Designing a minibinder against fluoroacetyl-CoA thioesterase

The binder covers an exposed strand of bacterial fluoroacetyl-CoA thioesterase, along with a neighbouring helix, nearby loops and the C-terminal helix.

Target: MKEVPADLQEELTIATTPEMGTTHLGPGRSFYSTPSLVGHIEALCLRMLSRFLDEGENSVGYRVEVKHLAPTPIGQRVTIRGRLVEADGRRFVFTVEAYNEGGVKIAEGLHERRVIDVSRFVERAASPR

Starting binder, 86 residues: EELFDPDGGRADLRYEFDPDDFTRTLTLAWEDDDGRRNYARVRAEFDPDNDGDFRDVRIEANSDLDDDEEDYLVALLRRFYRLEFR

Structure prediction before any mutation:
Amino acid sequence: MKEVPADLQEELTIATTPEMGTTHLGPGRSFYSTPSLVGHIEALCLRMLSRFLDEGENSVGYRVEVKHLAPTPIGQRVTIRGRLVEADGRRFVFTVEAYNEGGVKIAEGLHERRVIDVSRFVERAASPR
Amino acid sequence: EELFDPDGGRADLRYEFDPDDFTRTLTLAWEDDDGRRNYARVRAEFDPDNDGDFRDVRIEANSDLDDDEEDYLVALLRRFYRLEFR
């Protein structure tokens, strides 16, 4: 893998759509769901590392810890910010925050990823002992 | 029905991958409308013989879950598993 900058940070803006929302409150009352928020956080951090990977490498999520703090109606945009705070060999930890269009902080958390050799990782997964 | 996100923004989510035995654990914690703290946890192993799907699925919660709620947790764990390879 290539050297990752110690000050790596990026942002992702998402136009929320009905498939990203809760469904239990009836038509027209859907909110950006926690699973969608966490999935977008993972996607951002995956993308942040992708530029530093060599051929045959990828990154794998080892831990997500996210607090979803406030609701966001579907149709609003969400901005997710990720910042690298730990880098140790092939292990990377990001802090993350998210905001809705009103400027309300809707999430905060941590995400840990590790860079792996895809062939070796798949082989070990097939034979975990 | 959503198991844990009634208002879309009052939940904590934790996902952990154990590299020693390739198990994955997803934990959700939320406060219901009565102010009670609830949780649900699903743990599974990777199953190479079933197209890479899960096996040995175990679910723990502080309340009884119906079949739809259990299916939702498994699907959610599977969603995060797939993100590991993107």

Nothing here is measured: every structure and outcome is a computed prediction. Each step makes swaps in the current lead, the best design so far. Residues belong to the binder unless labelled as the target's.

Step 1. The Leu76→Tyr, Arg86→Ile variant is predicted to underperform the starting design. Helix residue Tyr76 meets target Pro35 just as leucine does, and position 86 stays peripheral. Loop contacts also rearrange, with Pro6 leaving target His24, but no single cause stands out.

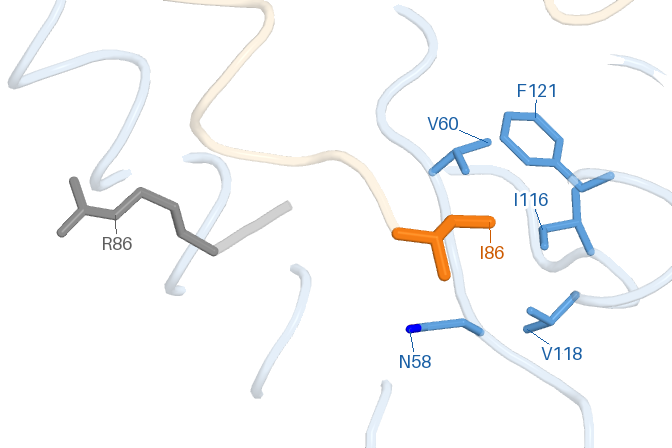
Arg86→Ile near target Asn58, old binder overlaid on the new pose, with the old side chain gray, the new orange and target residues blue. Throughout, dashed lines are the polar contacts of just the one model drawn; some don't hold up in repeat predictions, and the text doesn't count them.

Step 2. With Phe22→Arg and Pro48→Leu, predicted affinity increases. Arg22, on the second strand, trades aromatic packing for hydrogen bonds to the backbone of target Arg124 and Ser127, despite the like charge of target Arg129 nearby. Loop residue Leu48 covers target Phe121 and Ala125, perhaps taking over the phenylalanine's role. Both swaps carry forward.

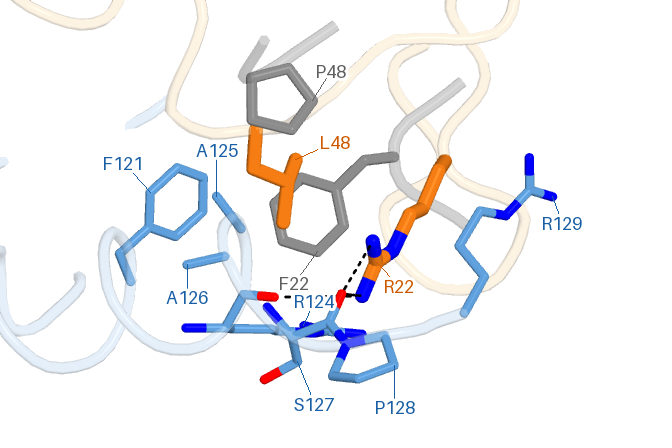
Phe22→Arg and Pro48→Leu with target Phe121 and Arg124 through Arg129.

Step 3. With Gly9→Ser, Ala11→Val, Tyr15→Phe and Glu84→Gln in place, the binder is expected to bind better. Ser9 settles against target Ala70 and Pro71, and the larger Val11 reaches target Thr34. Phe15 keeps its backbone pairing with target Val64, while Gln84 adds a main-chain hydrogen bond to target Gly61. All four join the current lead, their contributions unresolved.

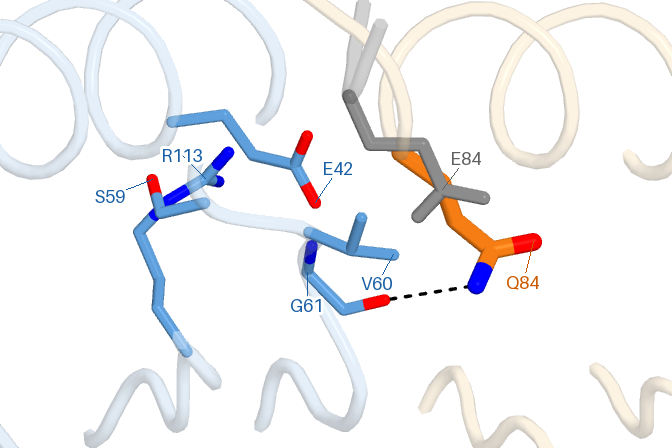
Glu84→Gln beside target Val60 and Gly61.

Step 4. Gly8→Ala with Ser9→Gly weakens predicted binding. Ala8 touches target Phe31 but lacks glycine's backbone hydrogen bonds to target Thr34 and His68. Removing the serine also loosens this loop's fit against target Ala70 and Pro71.

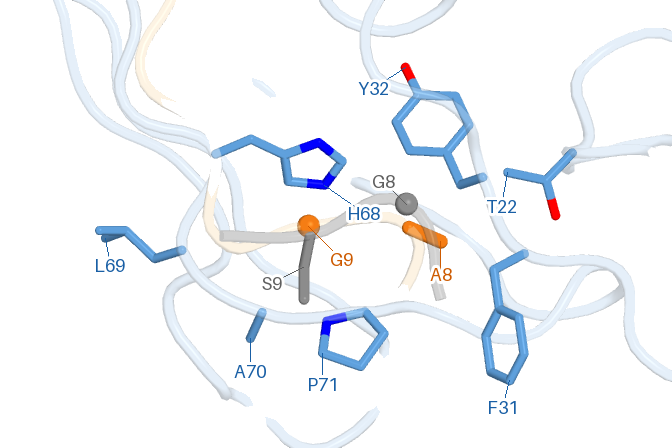
Gly8→Ala and Ser9→Gly with target Phe31, His68 and Ala70.

Step 5. The Asp5→Glu, Ser9→His, Arg22→Leu, Phe85→Arg variant falls far below the current lead in predicted binding. The pose shifts, Leu22 cannot supply arginine's hydrogen bond to target Ser127, and His9 loses serine's packing. Charged Arg85 abandons target Val60 and Phe121, which probably suit a hydrophobic partner.

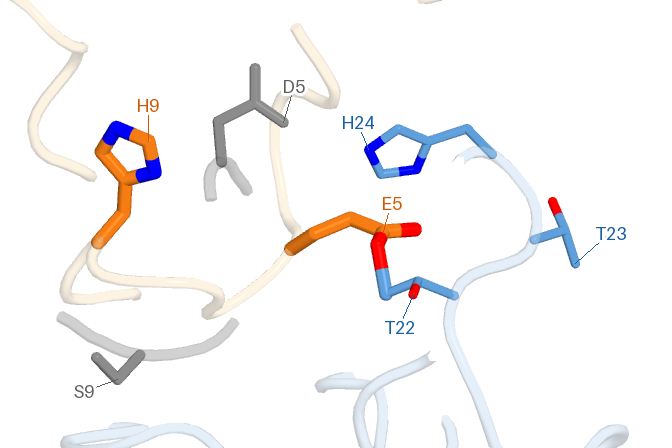
Asp5→Glu and Ser9→His with target Thr22 through His24, old binder overlaid on the new pose.

Step 6. As a result of Arg10→Gln, Leu48→Ile, Arg79→Glu and Phe80→Tyr, computed affinity drops sharply. Gln10 preserves the backbone pairing, but both helix positions lose target Pro35, and Ile48 loses target Ala126. Several small packing losses may add up.

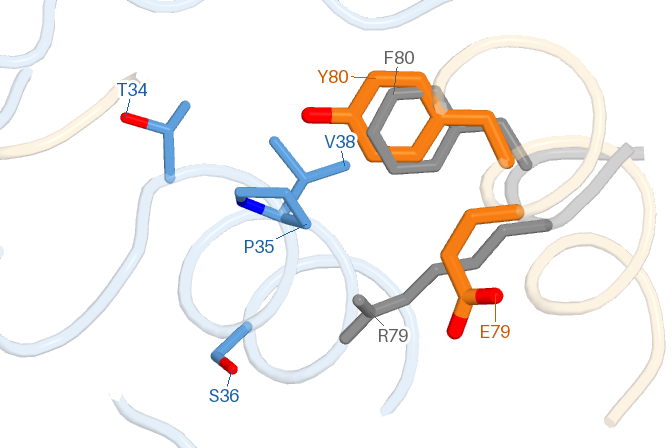
Phe80→Tyr and Arg79→Glu with target Pro35 and Val38.

Step 7. Given Glu2→Ile and Asp7→Glu, the binder is expected to bind worse. Ile2 gives up the contact with target Thr22, whereas Glu7 retains target Phe31 and Pro71. That points tentatively to position 2, though Leu83 also loses target Gly39.

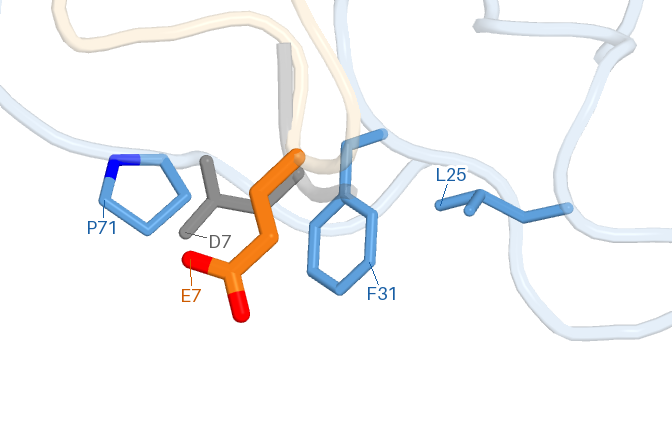
Asp7→Glu with target Leu25, Phe31 and Pro71.

Step 8. Ser9→Val with Pro19→Met greatly weakens modelled binding. The long Met19 adds packing against target Phe121, Arg124 and Ala125, but Val9 and Asp7 both lose their hold around target Pro71. Extra contact at one end apparently fails to offset losses at the other.

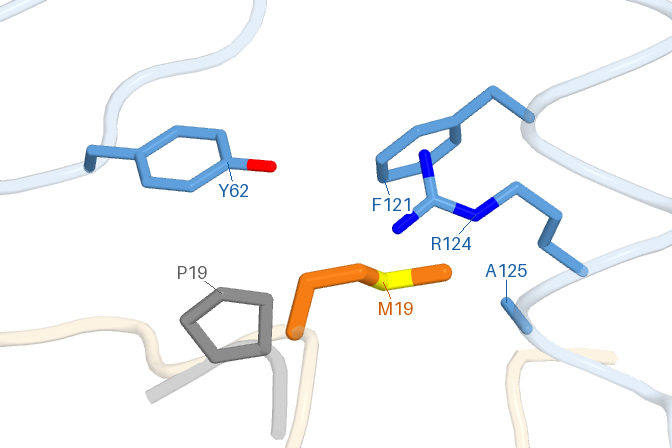
Pro19→Met with target Tyr62, Phe121, Arg124 and Ala125.

Step 9. The Glu1→Gly, Phe4→Tyr, Gly8→Phe, Arg79→Pro variant is predicted to trail the current lead badly. No reliable bound structure emerges, so contacts cannot explain it. Phenylalanine might crowd the loop where Gly8 bonds to target Thr34 and His68, and proline might disrupt the binder's helix.

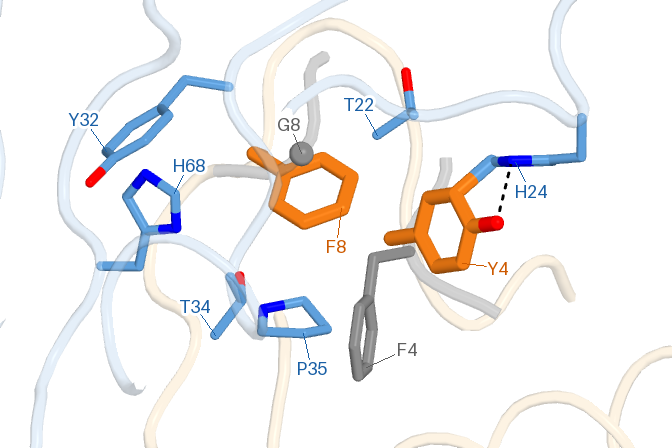
Gly8→Phe and Phe4→Tyr with target Thr34, Pro35 and His68.

Step 10. After Glu2→Arg and Asp12→Met, predicted affinity decreases. Met12 lies against target Lys67, but Arg2 loses target Thr22. The binder shifts, and Asp7 and Ser9 shed loop contacts, which may outweigh the new packing.

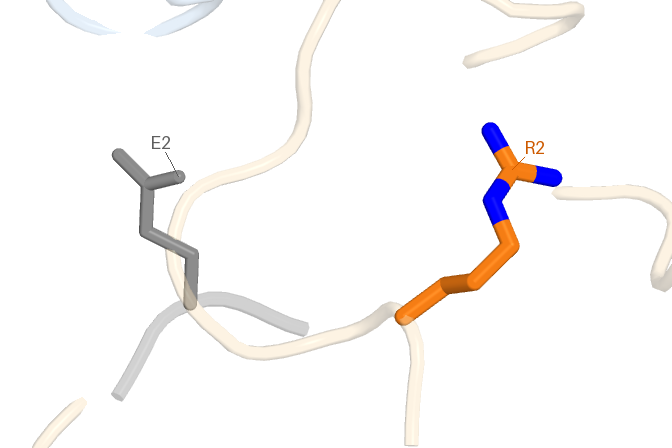
Glu2→Arg, old binder overlaid on the new pose, with no target residue close enough to draw.

Step 11. With Glu1→Ala, Leu13→Ile, Glu16→Thr and Leu76→Tyr, the binder is expected to bind far worse. Ile13 keeps its backbone bond to target Val66 but loses the packing there, possibly because it branches closer to the backbone. Thr16 largely lets go of target Arg63, and Tyr76 reaching target Val38 does not rescue the set.

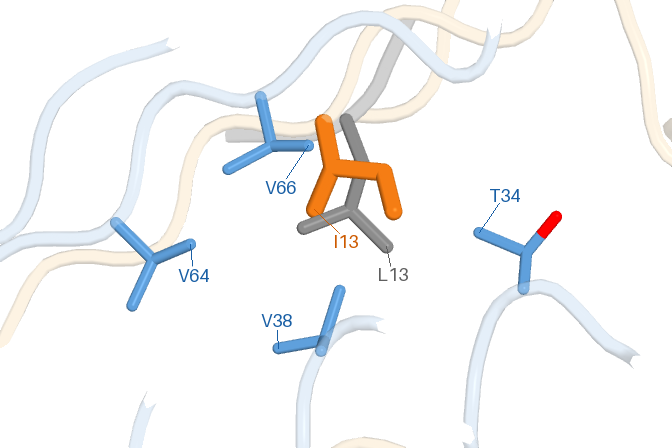
Leu13→Ile with target Thr34, Val38 and Val66.

Step 12. Together, Pro6→Leu, Leu13→Glu, Glu16→Ile and Leu76→Ala severely weaken predicted binding. The binder cannot be placed with confidence. One plausible cause is burying a charge where Leu13 meets target Thr34, Val38 and Val66.

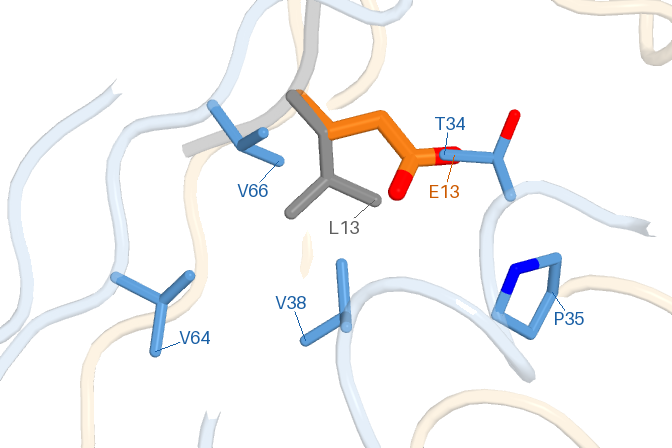
Leu13→Glu with target Thr34, Val38 and Val66.

Step 13. The Asp47→Arg, Tyr81→Val variant outperforms the current lead in predicted binding. Unlike the short aspartate, loop residue Arg47 reaches the backbone of target Pro128 with a hydrogen bond, and Leu48 gains a main-chain bond to target Ala125. Position 81 makes no lasting contact either way, though an indirect effect is possible. Both swaps are kept.

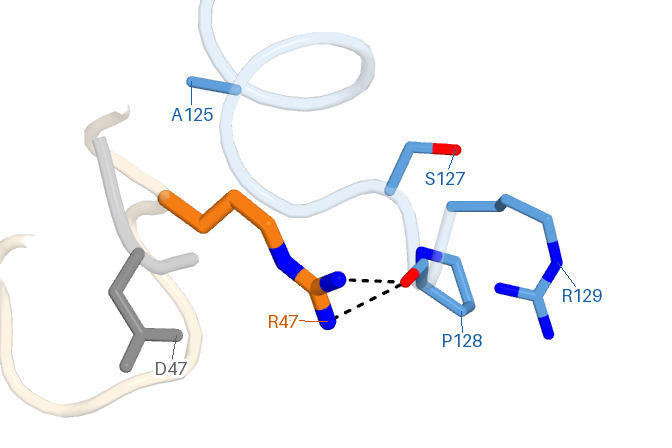
Asp47→Arg with target Ala125 and Pro128.

Step 14. As a result of Phe15→Leu, Glu16→Gln, Tyr72→Ser and Arg79→Ala, computed affinity falls steeply. Leu15 still pairs with target Val64, but the small Ala79 loses target Pro35. The pose moves, and Ser9 and Leu13 lose packing, suggesting disruption beyond the swapped sites.

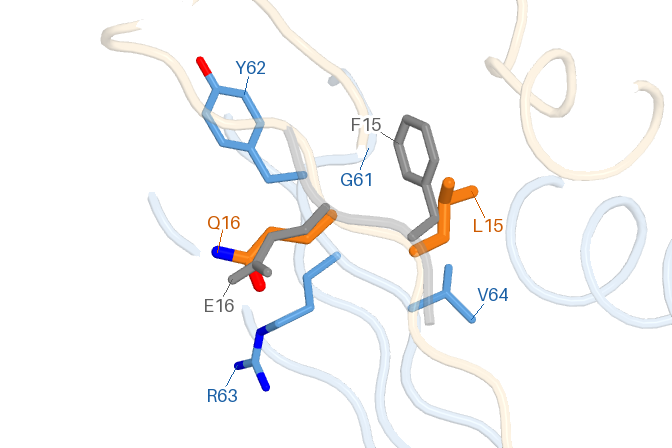
Phe15→Leu and Glu16→Gln along target Gly61 through Val64.

Step 15. With Glu45→Asp and Phe46→Tyr in place, much worse binding is expected. Neither original residue steadily touches the target, yet Arg22 and Leu48 lose hydrogen bonds to its C-terminal region. These positions may support the neighbouring contacts from within the binder.

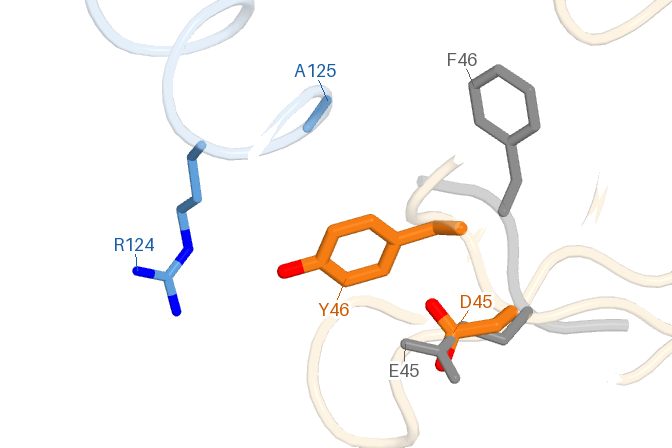
Phe46→Tyr and Glu45→Asp with target Arg124 and Ala125.

Step 16. Ser9→Glu with Arg47→Met strongly weakens predicted binding. Glu9 loses the close fit to target Ala70 and Pro71, and methionine's side chain cannot donate arginine's hydrogen bond to target Pro128. Both ends of the interface probably suffer.

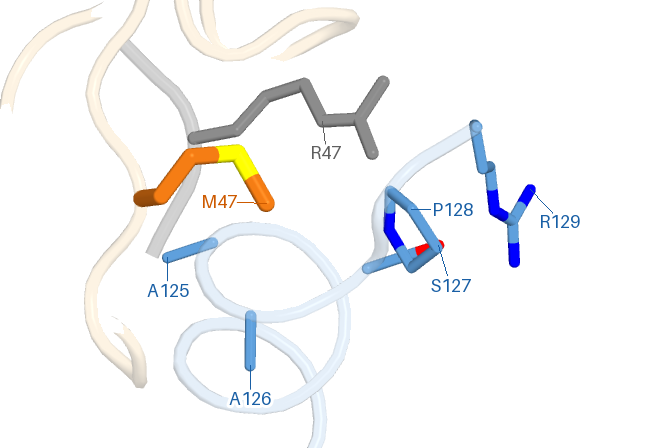
Arg47→Met with target Ala125 through Arg129.

Step 17. The Asp12→Trp, Pro19→Ile variant is predicted to underperform the current lead by a wide margin. Trp12 gains packing with target Lys67 and Ile19 with target Phe121. However, Leu48 and Phe85 lose contacts around target Ala125, so the added bulk may disturb the existing fit.

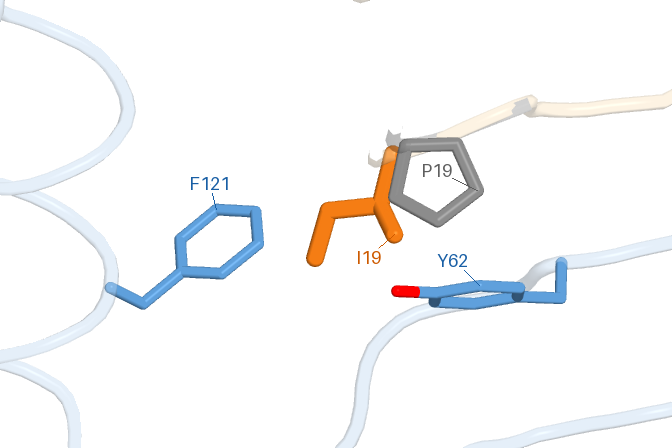
Pro19→Ile with target Tyr62 and Phe121.

Step 18. With Leu13→Lys and Phe17→Tyr, predicted affinity plunges. There is no dependable pose to inspect, but lysine would bring a charge beside hydrophobic target Val38, and tyrosine a hydroxyl near target Tyr62 and Phe121.

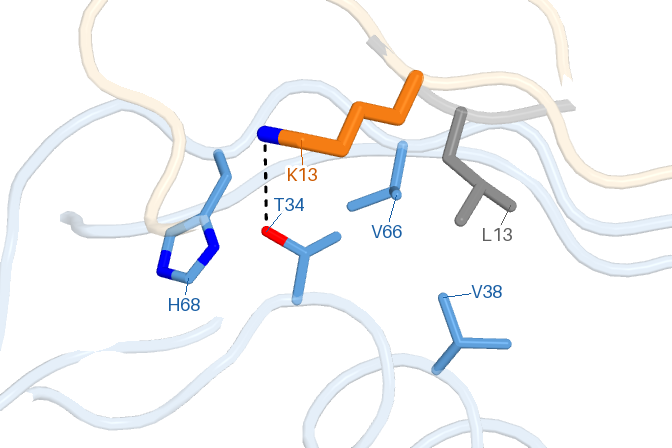
Leu13→Lys with target Thr34, Val38 and Val66.

The best design is the one from step 13, which also carries the swaps of steps 2 and 3. It has a confidently modelled interface and is predicted to bind far better than the start.

Final binder: EELFDPDGSRVDLRFEFDPDDRTRTLTLAWEDDDGRRNYARVRAEFRLDNDGDFRDVRIEANSDLDDDEEDYLVALLRRFVRLQFR

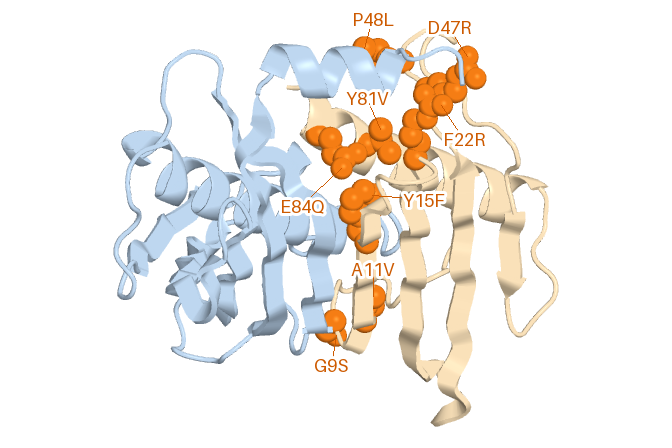
The final complex, target pale blue and binder pale orange, with side chains that differ from the start as orange spheres.

The predictions favor a binder whose residues 10 to 17 pair, backbone to backbone, with target Tyr62, Val64, Val66 and His68. Hydrophobic side chains flank that pairing: Leu13 against target Thr34 and Val38, Leu76 and Phe80 against target Pro35, and Phe17 and Phe85 against target Phe121. The long Arg79 also covers target Pro35.

At one end, they favor small Gly8 and Ser9 beside target His68 through Pro71. At the other, they favor arginines at 22 and 47 donating hydrogen bonds to the target's C-terminal backbone, with Leu48 against its two alanines.

They disfavor charge at 13 or 85, replacing Gly8, Ser9 or Arg79, and extra bulk at 12 or 19. Even conservative changes at 45 and 46 deserve caution. Because every step combines swaps, each of these single-position preferences remains an inference.